The target is a three-helix bundle dimerization domain-containing protein from an unclassified Diaminobutyricimonas, possibly a single domain of it.

Target sequence: MNFDEEQVAVEHSIDRLAERFPTVARDRIAALVHQAHDEFAGRPVRDFIPVLVEHLVRDRLNADENAPATLIGVEPTDHG

Starting nanobody (VHH), numbered sequentially along the chain: EVQLVESGGGLVQAGGSLRLSCVASGITISSNIMAWYRQPPGNERDWVATIYRNIELYADSVKGRFTVSRDNAKNTLYLQMNSLEPEDTATYYCWDNNNAIWGQGTLVTVSS

A model of the two together, with the target as the first chain:
């Protein structure tokens, strides 16, 4: 997968996540995707990376949705 | 010394099944991003599957036929391959993304 194809895959992941989580700002979704994607910068084997990144961000967004309702603070929680 | 050693390859008829193993030593793979790749004769190495925690990802060409899994007690990654086709003929490689290490590969030949 070349650089341009990978970037297109990343943008498609943002689109899919925004559709799945319509109450989350697209800019927040894009930031989470780019942040997760940047963790793989410089890795030589990259074919699975956009697919994995999308799944990791989906898991984070699902976990935020399950946070307790009474006193919801946004706390960064690593589920990995 | 860190090593990944694949095994379980061989000759199988189309429609058959094989289970590949990748035994890791010198590292613990339970929290790593682990993958299977394959290299068909005369071609580039292609992604097959990735496992990370409870996440399993598959290339479209193998979805529904292949299953990646791991046994943390044995420090071993598996690839269960069902409904094999001649196009699945390749050397299969284990990849540890966290340590950037390849195994040596195991040859799978699917005859028609």
């Amino acid at each position: 997968m070349n650089f341009d194809e990978e970037q297109v895959a990343v943008e498609h992941s943002i689109d899919r996540l925004a559709e799945r989580f319509p109450t989350v700002a697209r800019d927040r979704i894009a930031a989470l995707v780019h942040q997760a994607h940047d963790e793989f910068a410089g890795r030589p084997v990259r074919d699975f990376i956009p697919v994995l990144v999308e799944h990791l961000v989906r898991d984070r967004l699902n976990a935020d949705e399950n946070a307790p309702a009474t006193l919801i603070g946004v706390e960064p929680t690593d589920h990995g | 010394e860190v090593q990944l050693v694949e095994s379980g390859g061989g000759l199988v008829q189309a429609g058959g099944s094989l289970r590949l193993s990748c035994v890791a030593s010198g590292i613990t793979i339970s929290s790593n991003i682990m993958a299977w790749y394959r290299q068909p004769p005369g071609n580039e190495r292609d992604w097959v599957a990735t496992i990370y925690r409870n996440i399993e990802l598959y290339a479209d060409s193998v979805k529904g036929r292949f299953t990646v899994s791991r046994d943390n007690a044995k420090n071993t990654l598996y690839l269960q391959m069902n409904s094999l086709e001649p196009e699945d003929t390749a050397t299969y490689y284990c990849w540890d993304n966290n340590n950037a290490i390849w195994g040596q590969g195991t040859l799978v030949t699917v005859s028609s």

None of these binders has been made or assayed, so every structure and every effect on binding is a prediction.

## Trial 1: I33P+Y52R

What happens when the binder takes I33P in CDR1 together with Y52R in CDR2?

Prediction: The pair is computed to be strongly unfavorable, and the variant cannot be placed reliably on the target. In the parent sequence, I33 rests against target F40, F48 and L52, while Y52 meets target L52 and L56. Proline constrains the backbone and arginine brings charge to a hydrophobic surface, so either could be responsible.

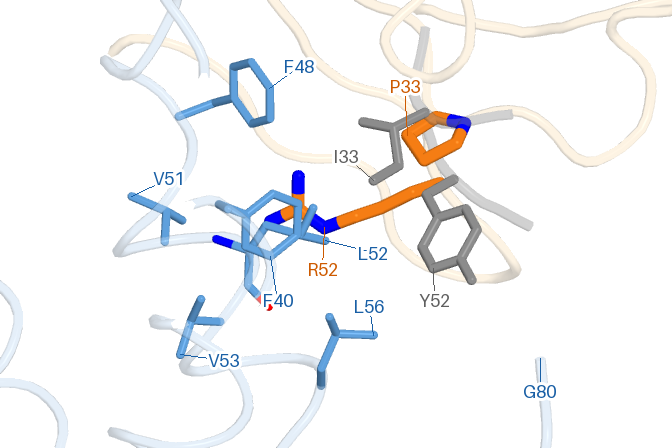
I33P+Y52R overlaid on the parent pose near target F40, F48, L52 and L56, with old side chains gray, new ones orange and target residues blue. Here and below, any dashes link polar atoms that lie close in one sampled model; some don't hold up in repeat predictions, and the text doesn't count them.

## Trial 2: W95Y

Can tyrosine stand in for tryptophan at binder position 95 in CDR3?

Prediction: W95Y underperforms in silico. Tryptophan covers P44 and V45 in a target loop, whereas tyrosine keeps only V45. Elsewhere, binder N98 gains contact with target R43, and binder Y37 stops resting against target D47. The smaller ring probably covers this loop less well.

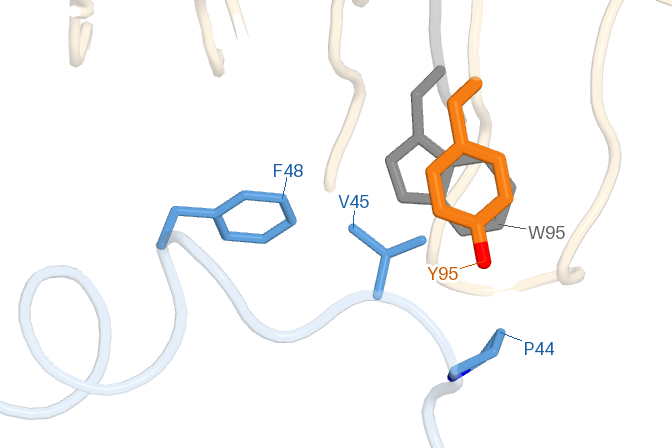
W95Y beside target P44, V45 and F48.

## Trial 3: N97D

How does the binder respond to a negative charge in CDR3, through N97D?

Prediction: The replacement is helpful. N97 makes a backbone hydrogen bond with target R43 and touches target F48. Aspartate, nearly the same shape, keeps the F48 contact and forms a salt bridge with R43, the likely source of the gain. N97D joins the parent sequence.

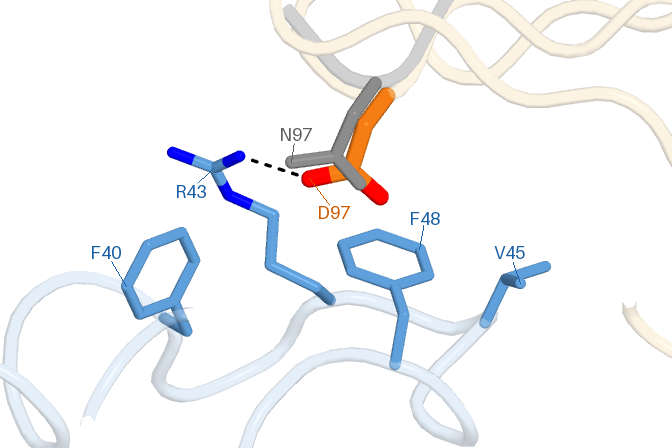
N97D with target R43 and F48.

## Trial 4: I55T

What does the smaller, more polar side chain of I55T do in CDR2?

Prediction: This variant scores below the parent sequence. I55 lies against L52, H55 and L56 on a target helix, but threonine retains only H55. Binder W47 also loses touch with target D47. Threonine seems to offer too little hydrocarbon to cover the leucines.

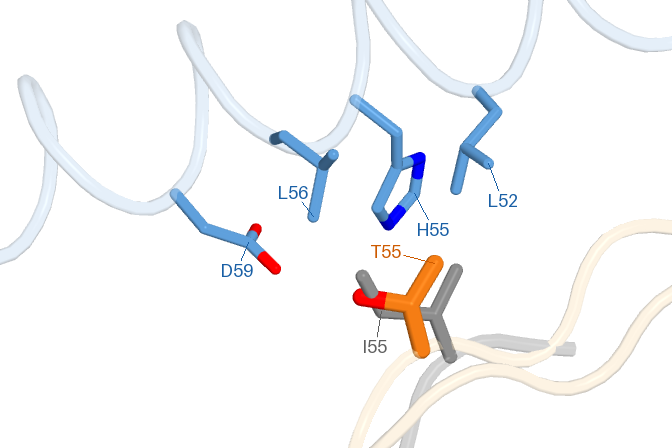
I55T against target L52, H55 and L56.

## Trial 5: I33T+W95Y

How does W95Y fare when combined with I33T in CDR1?

Prediction: The combination is unfavorable. T33 keeps target F48 but gives up F40 and L52, and Y95 again holds target V45 without P44. Both replacements shrink the hydrophobic contact. Since W95Y already underperformed alone, the cost of I33T itself is unclear.

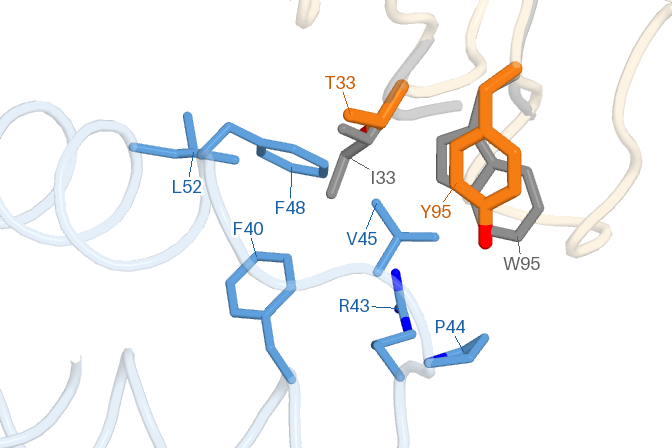
I33T+W95Y among target F40, P44, V45, F48 and L52.

## Trial 6: I55L+L57V

What comes of reshaping two aliphatic side chains in CDR2 with I55L+L57V?

Prediction: Together they outperform the parent sequence in silico. L55 keeps target H55 and L56, V57 keeps target V51 and H55, and both positions lose target L52. These contacts do not explain the gain, though the new shapes may fit the helix more comfortably. Neither replacement can be credited alone, and both are carried forward.

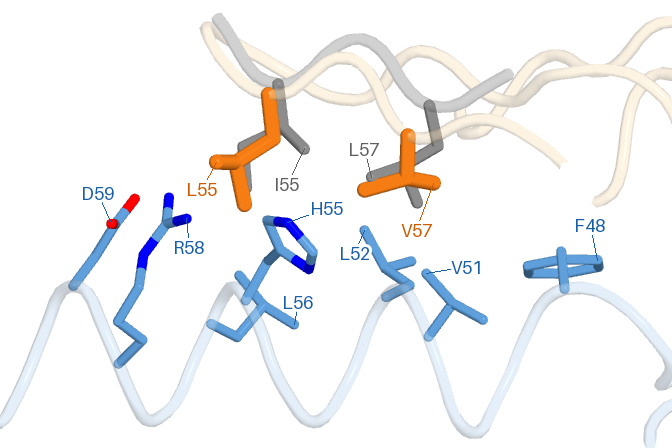
I55L+L57V along target V51, L52, H55 and L56.

## Trial 7: T50R

What is the effect of a long, charged side chain in CDR2, through T50R?

Prediction: T50R is very harmful, leaving no dependable model of the complex. The original threonine sits against the ring of target F48. Arginine probably needs more room than this site offers, and its charge may add to the cost.

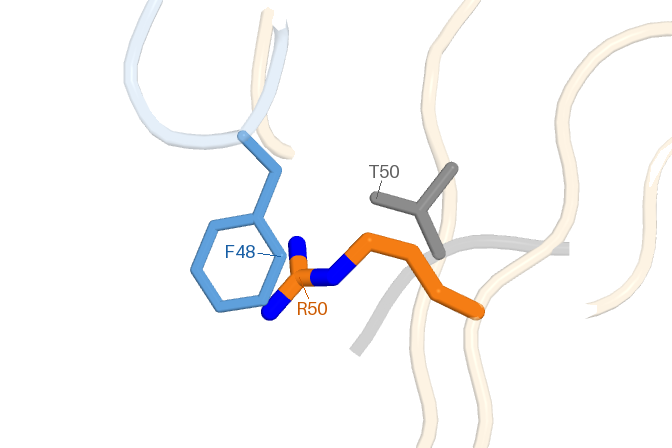
T50R next to target F48.

## Trial 8: T50M

And what about an uncharged, flexible side chain at the same position, T50M?

Prediction: Methionine scores far below the parent sequence. It keeps threonine's contact with target F48 and even reaches target L52, so the contacts alone do not account for the drop. Taken with T50R, this suggests that the site needs a compact residue.

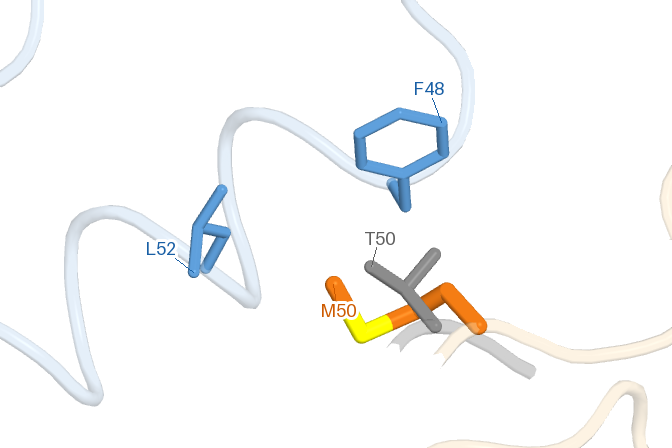
T50M with target F48 and L52.

## Trial 9: A100S

Does adding a hydroxyl group in CDR3 with A100S make a difference?

Prediction: The replacement is harmless but brings no clear gain. Alanine has no consistent contact with the target, and serine only grazes target P44. Binder L55 picks up target L52 and binder D97 nestles against target R43, without shifting the outcome. The parent sequence keeps A100.

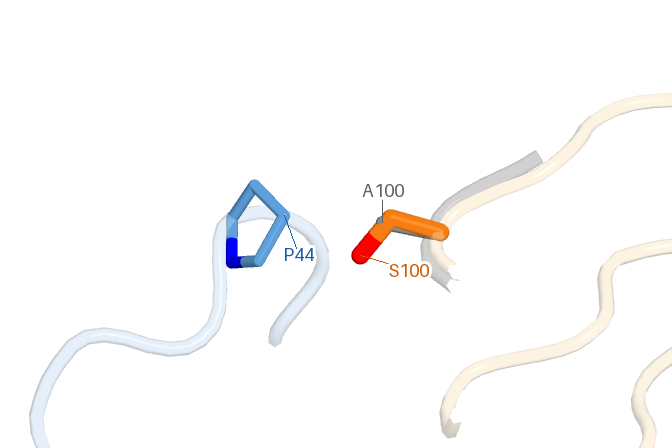
A100S near target P44.

## Trial 10: L55M+D97L

How does the binder fare with L55M in CDR2 and D97L in CDR3?

Prediction: The pair underperforms badly in silico, and its binding mode is uncertain. In the parent sequence, L55 touches target H55 and L56, while D97 pairs with target R43 and touches F48. Leucine cannot form that salt bridge, a plausible cause, although methionine may contribute.

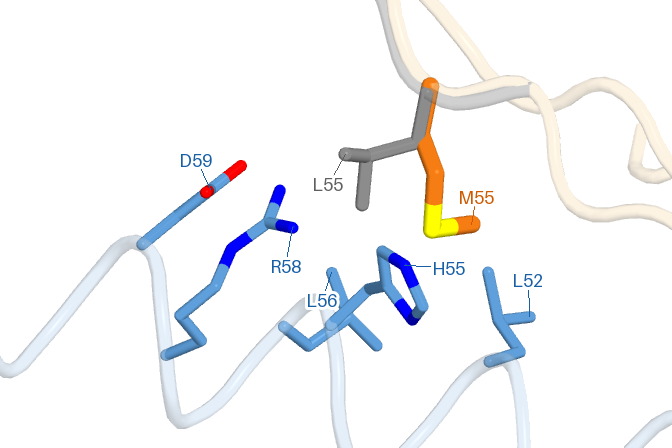
L55M overlaid on the parent pose near target L52, H55 and L56.

## Trial 11: D97Y

What happens when D97Y alone puts an aromatic ring in place of the binder's aspartate?

Prediction: The result is strongly unfavorable. Tyrosine touches target F40, R43, F48 and I49 and hydrogen-bonds to the F40 backbone, while binder N98 gains a backbone hydrogen bond with R43. However, the salt bridge disappears and binder W95 loses target P44. The broader contact apparently cannot make up for those losses.

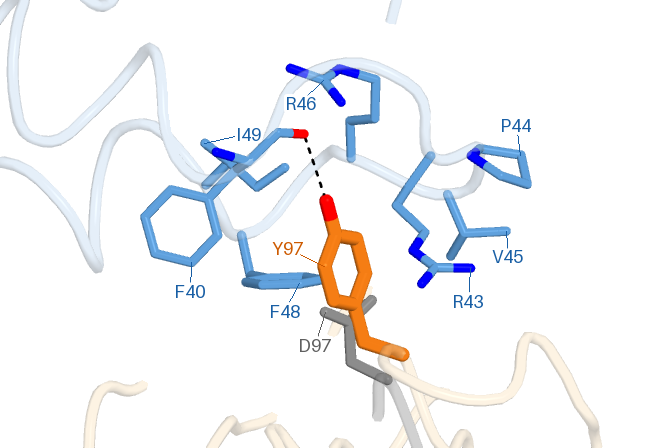
D97Y among target F40, R43, P44, F48 and I49.

## Trial 12: I33Y

How does an aromatic ring suit CDR1, through I33Y?

Prediction: I33Y is computed to be very harmful, and no trustworthy bound arrangement emerges. Isoleucine fits against target F40, F48 and L52. A rigid ring with a polar tip may be too large for that hydrophobic cluster, even though the cluster is itself partly aromatic.

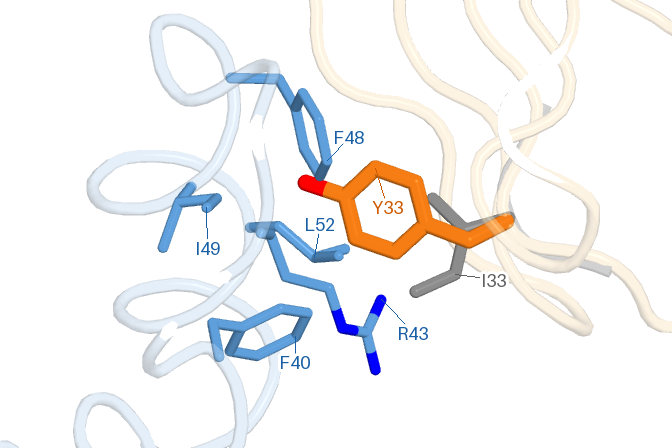
I33Y overlaid on the parent pose near target F40, F48 and L52.

## Trial 13: A100W

What does a much larger side chain in CDR3, A100W, do?

Prediction: It scores above the parent sequence. Where alanine made no steady contact, tryptophan lies across G42, R43 and P44 of the target loop. Binder L55 also regains target L52, but it did so with A100S to no benefit, so the broad ring is the likelier explanation. A100W is carried forward.

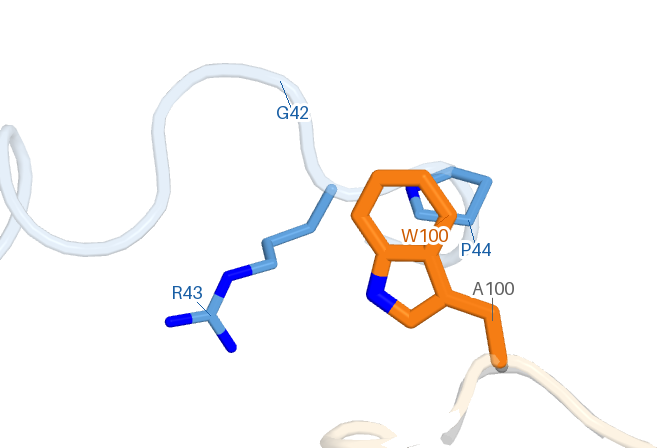
A100W over target G42, R43 and P44.

## Trial 14: Y52K+V57A

What follows from making Y52K+V57A in CDR2?

Prediction: These replacements are highly unfavorable, and the variant's position on the target is unresolved. In the parent sequence, Y52 touches target L56, and V57 touches target V51 and H55. Lysine puts charge beside a leucine and alanine shortens the reach to the helix; either or both could be at fault.

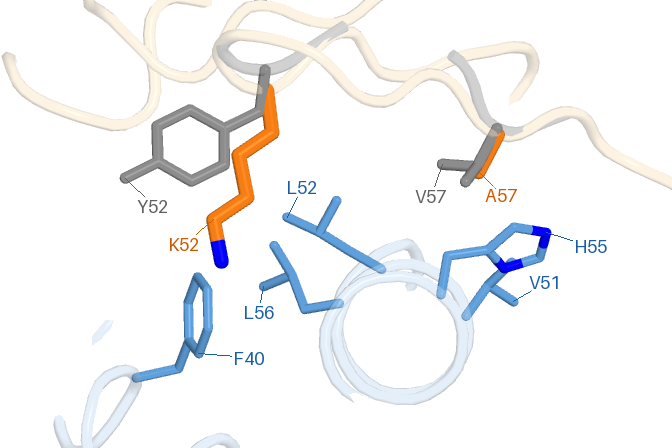
Y52K+V57A overlaid on the parent pose near target V51, H55 and L56.

## Trial 15: W95F

How does phenylalanine compare with tryptophan at binder position 95?

Prediction: W95F underperforms by a wide margin in silico. Like tyrosine, phenylalanine keeps target V45 and loses P44. In addition, binder W100 loses target G42 and binder W102 loses V45. Tryptophan's larger ring system may both cover the loop and help seat these neighbors.

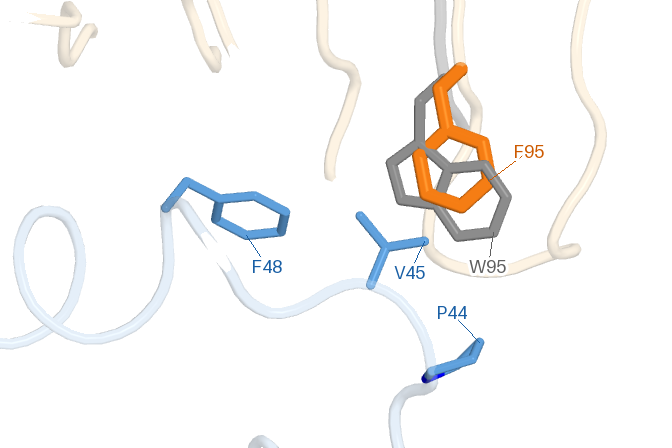
W95F beside target P44, V45 and F48.

## Trial 16: L55T+D97I

What is the outcome of two beta-branched side chains, L55T in CDR2 and D97I in CDR3?

Prediction: The variant scores far below the parent sequence and has no reliable bound model. L55 had covered target L52, H55 and L56, and D97 had paired with target R43. Threonine at 55 was already unfavorable alone, and isoleucine cannot form a salt bridge, so both may contribute.

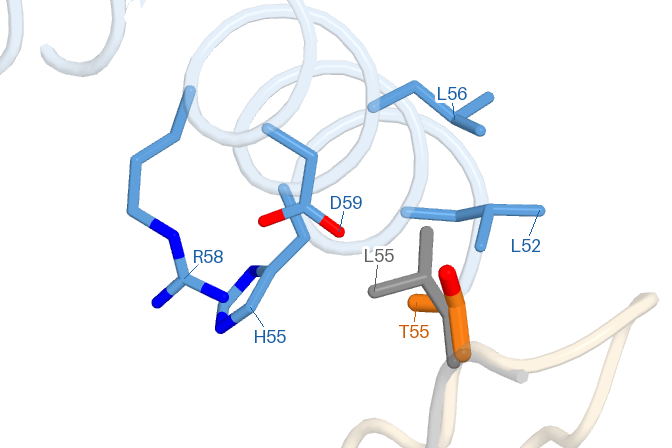
L55T overlaid on the parent pose near target L52, H55 and L56.

## Trial 17: W100R

Can arginine, another large side chain, take tryptophan's place at binder position 100?

Prediction: W100R is harmful. Arginine keeps target P44 but loses tryptophan's close fit against G42 and R43. It also sets a positive charge near target R43, so repulsion probably adds to the lost coverage.

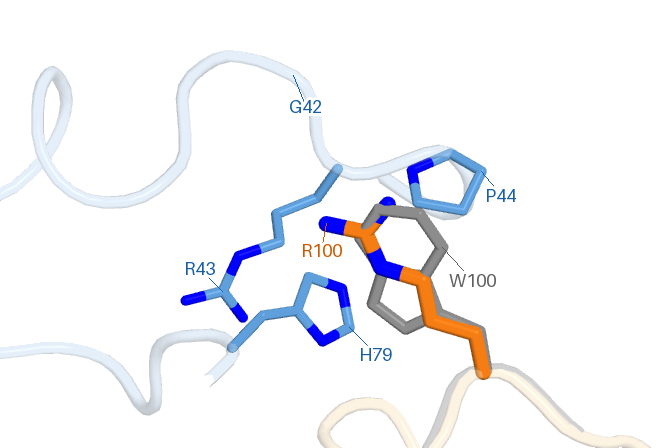
W100R near target G42, R43 and P44, with the parent binder overlaid on the new pose.

## Trial 18: D97G

What happens when D97G removes the side chain from this CDR3 position altogether?

Prediction: The replacement is computed to be strongly unfavorable, with no convincing placement on the target. Glycine can supply neither aspartate's salt bridge to target R43 nor its side-chain contact with F48, and it may loosen the loop. Bulk therefore seems not to be the only way to upset this position.

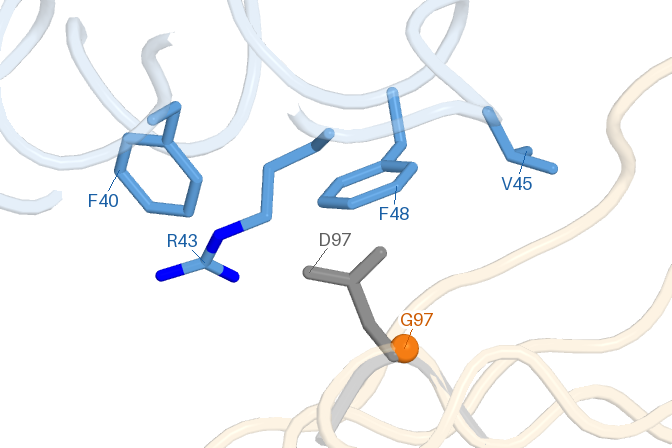
D97G overlaid on the parent pose near target R43 and F48.

## What the predictions favor

The best design carries I55L+L57V+N97D+A100W. It scores far above the starting nanobody in silico, and its interface is modelled with confidence.

Final sequence: EVQLVESGGGLVQAGGSLRLSCVASGITISSNIMAWYRQPPGNERDWVATIYRNLEVYADSVKGRFTVSRDNAKNTLYLQMNSLEPEDTATYYCWDDNNWIWGQGTLVTVSS

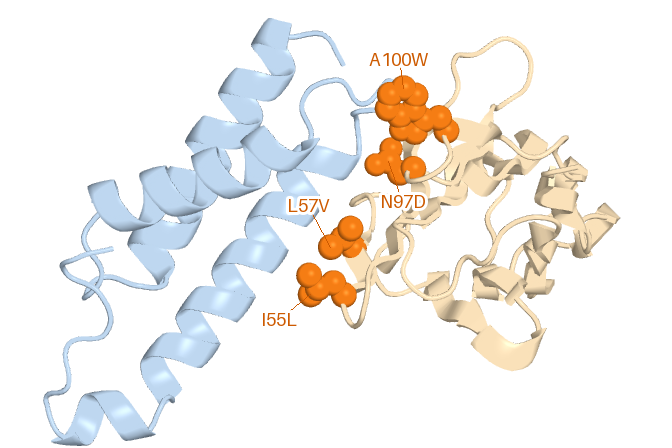
The final complex, with the target pale blue, the binder pale orange and side chains that differ from the start as orange spheres.

On the target's helices, the predictions favor hydrophobic side chains of the right size. Binder I33 fits target F40, F48 and L52, and a compact T50 sits against F48. Binder Y52, L55 and V57 together cover target V51, L52, H55 and L56, while framework W47 meets F48 and V51.

At the target's loop, they favor a short acidic residue and broad aromatic rings. Binder D97 pairs with target R43, W95 covers P44 and V45, and W100 spans G42 to P44. Framework Y37 and W102 add contact with target V45, and Y37 also meets D47.

The predictions argue against tyrosine at binder position 33, long side chains at 50, threonine at 55, smaller rings at 95, giving up the aspartate at 97, and positive charge at 100. Basic residues at 52 also look risky, though they appear only alongside other replacements. Added contact is not enough, as T50M and D97Y show: this target appears to want a close fit that preserves the salt bridge to its R43.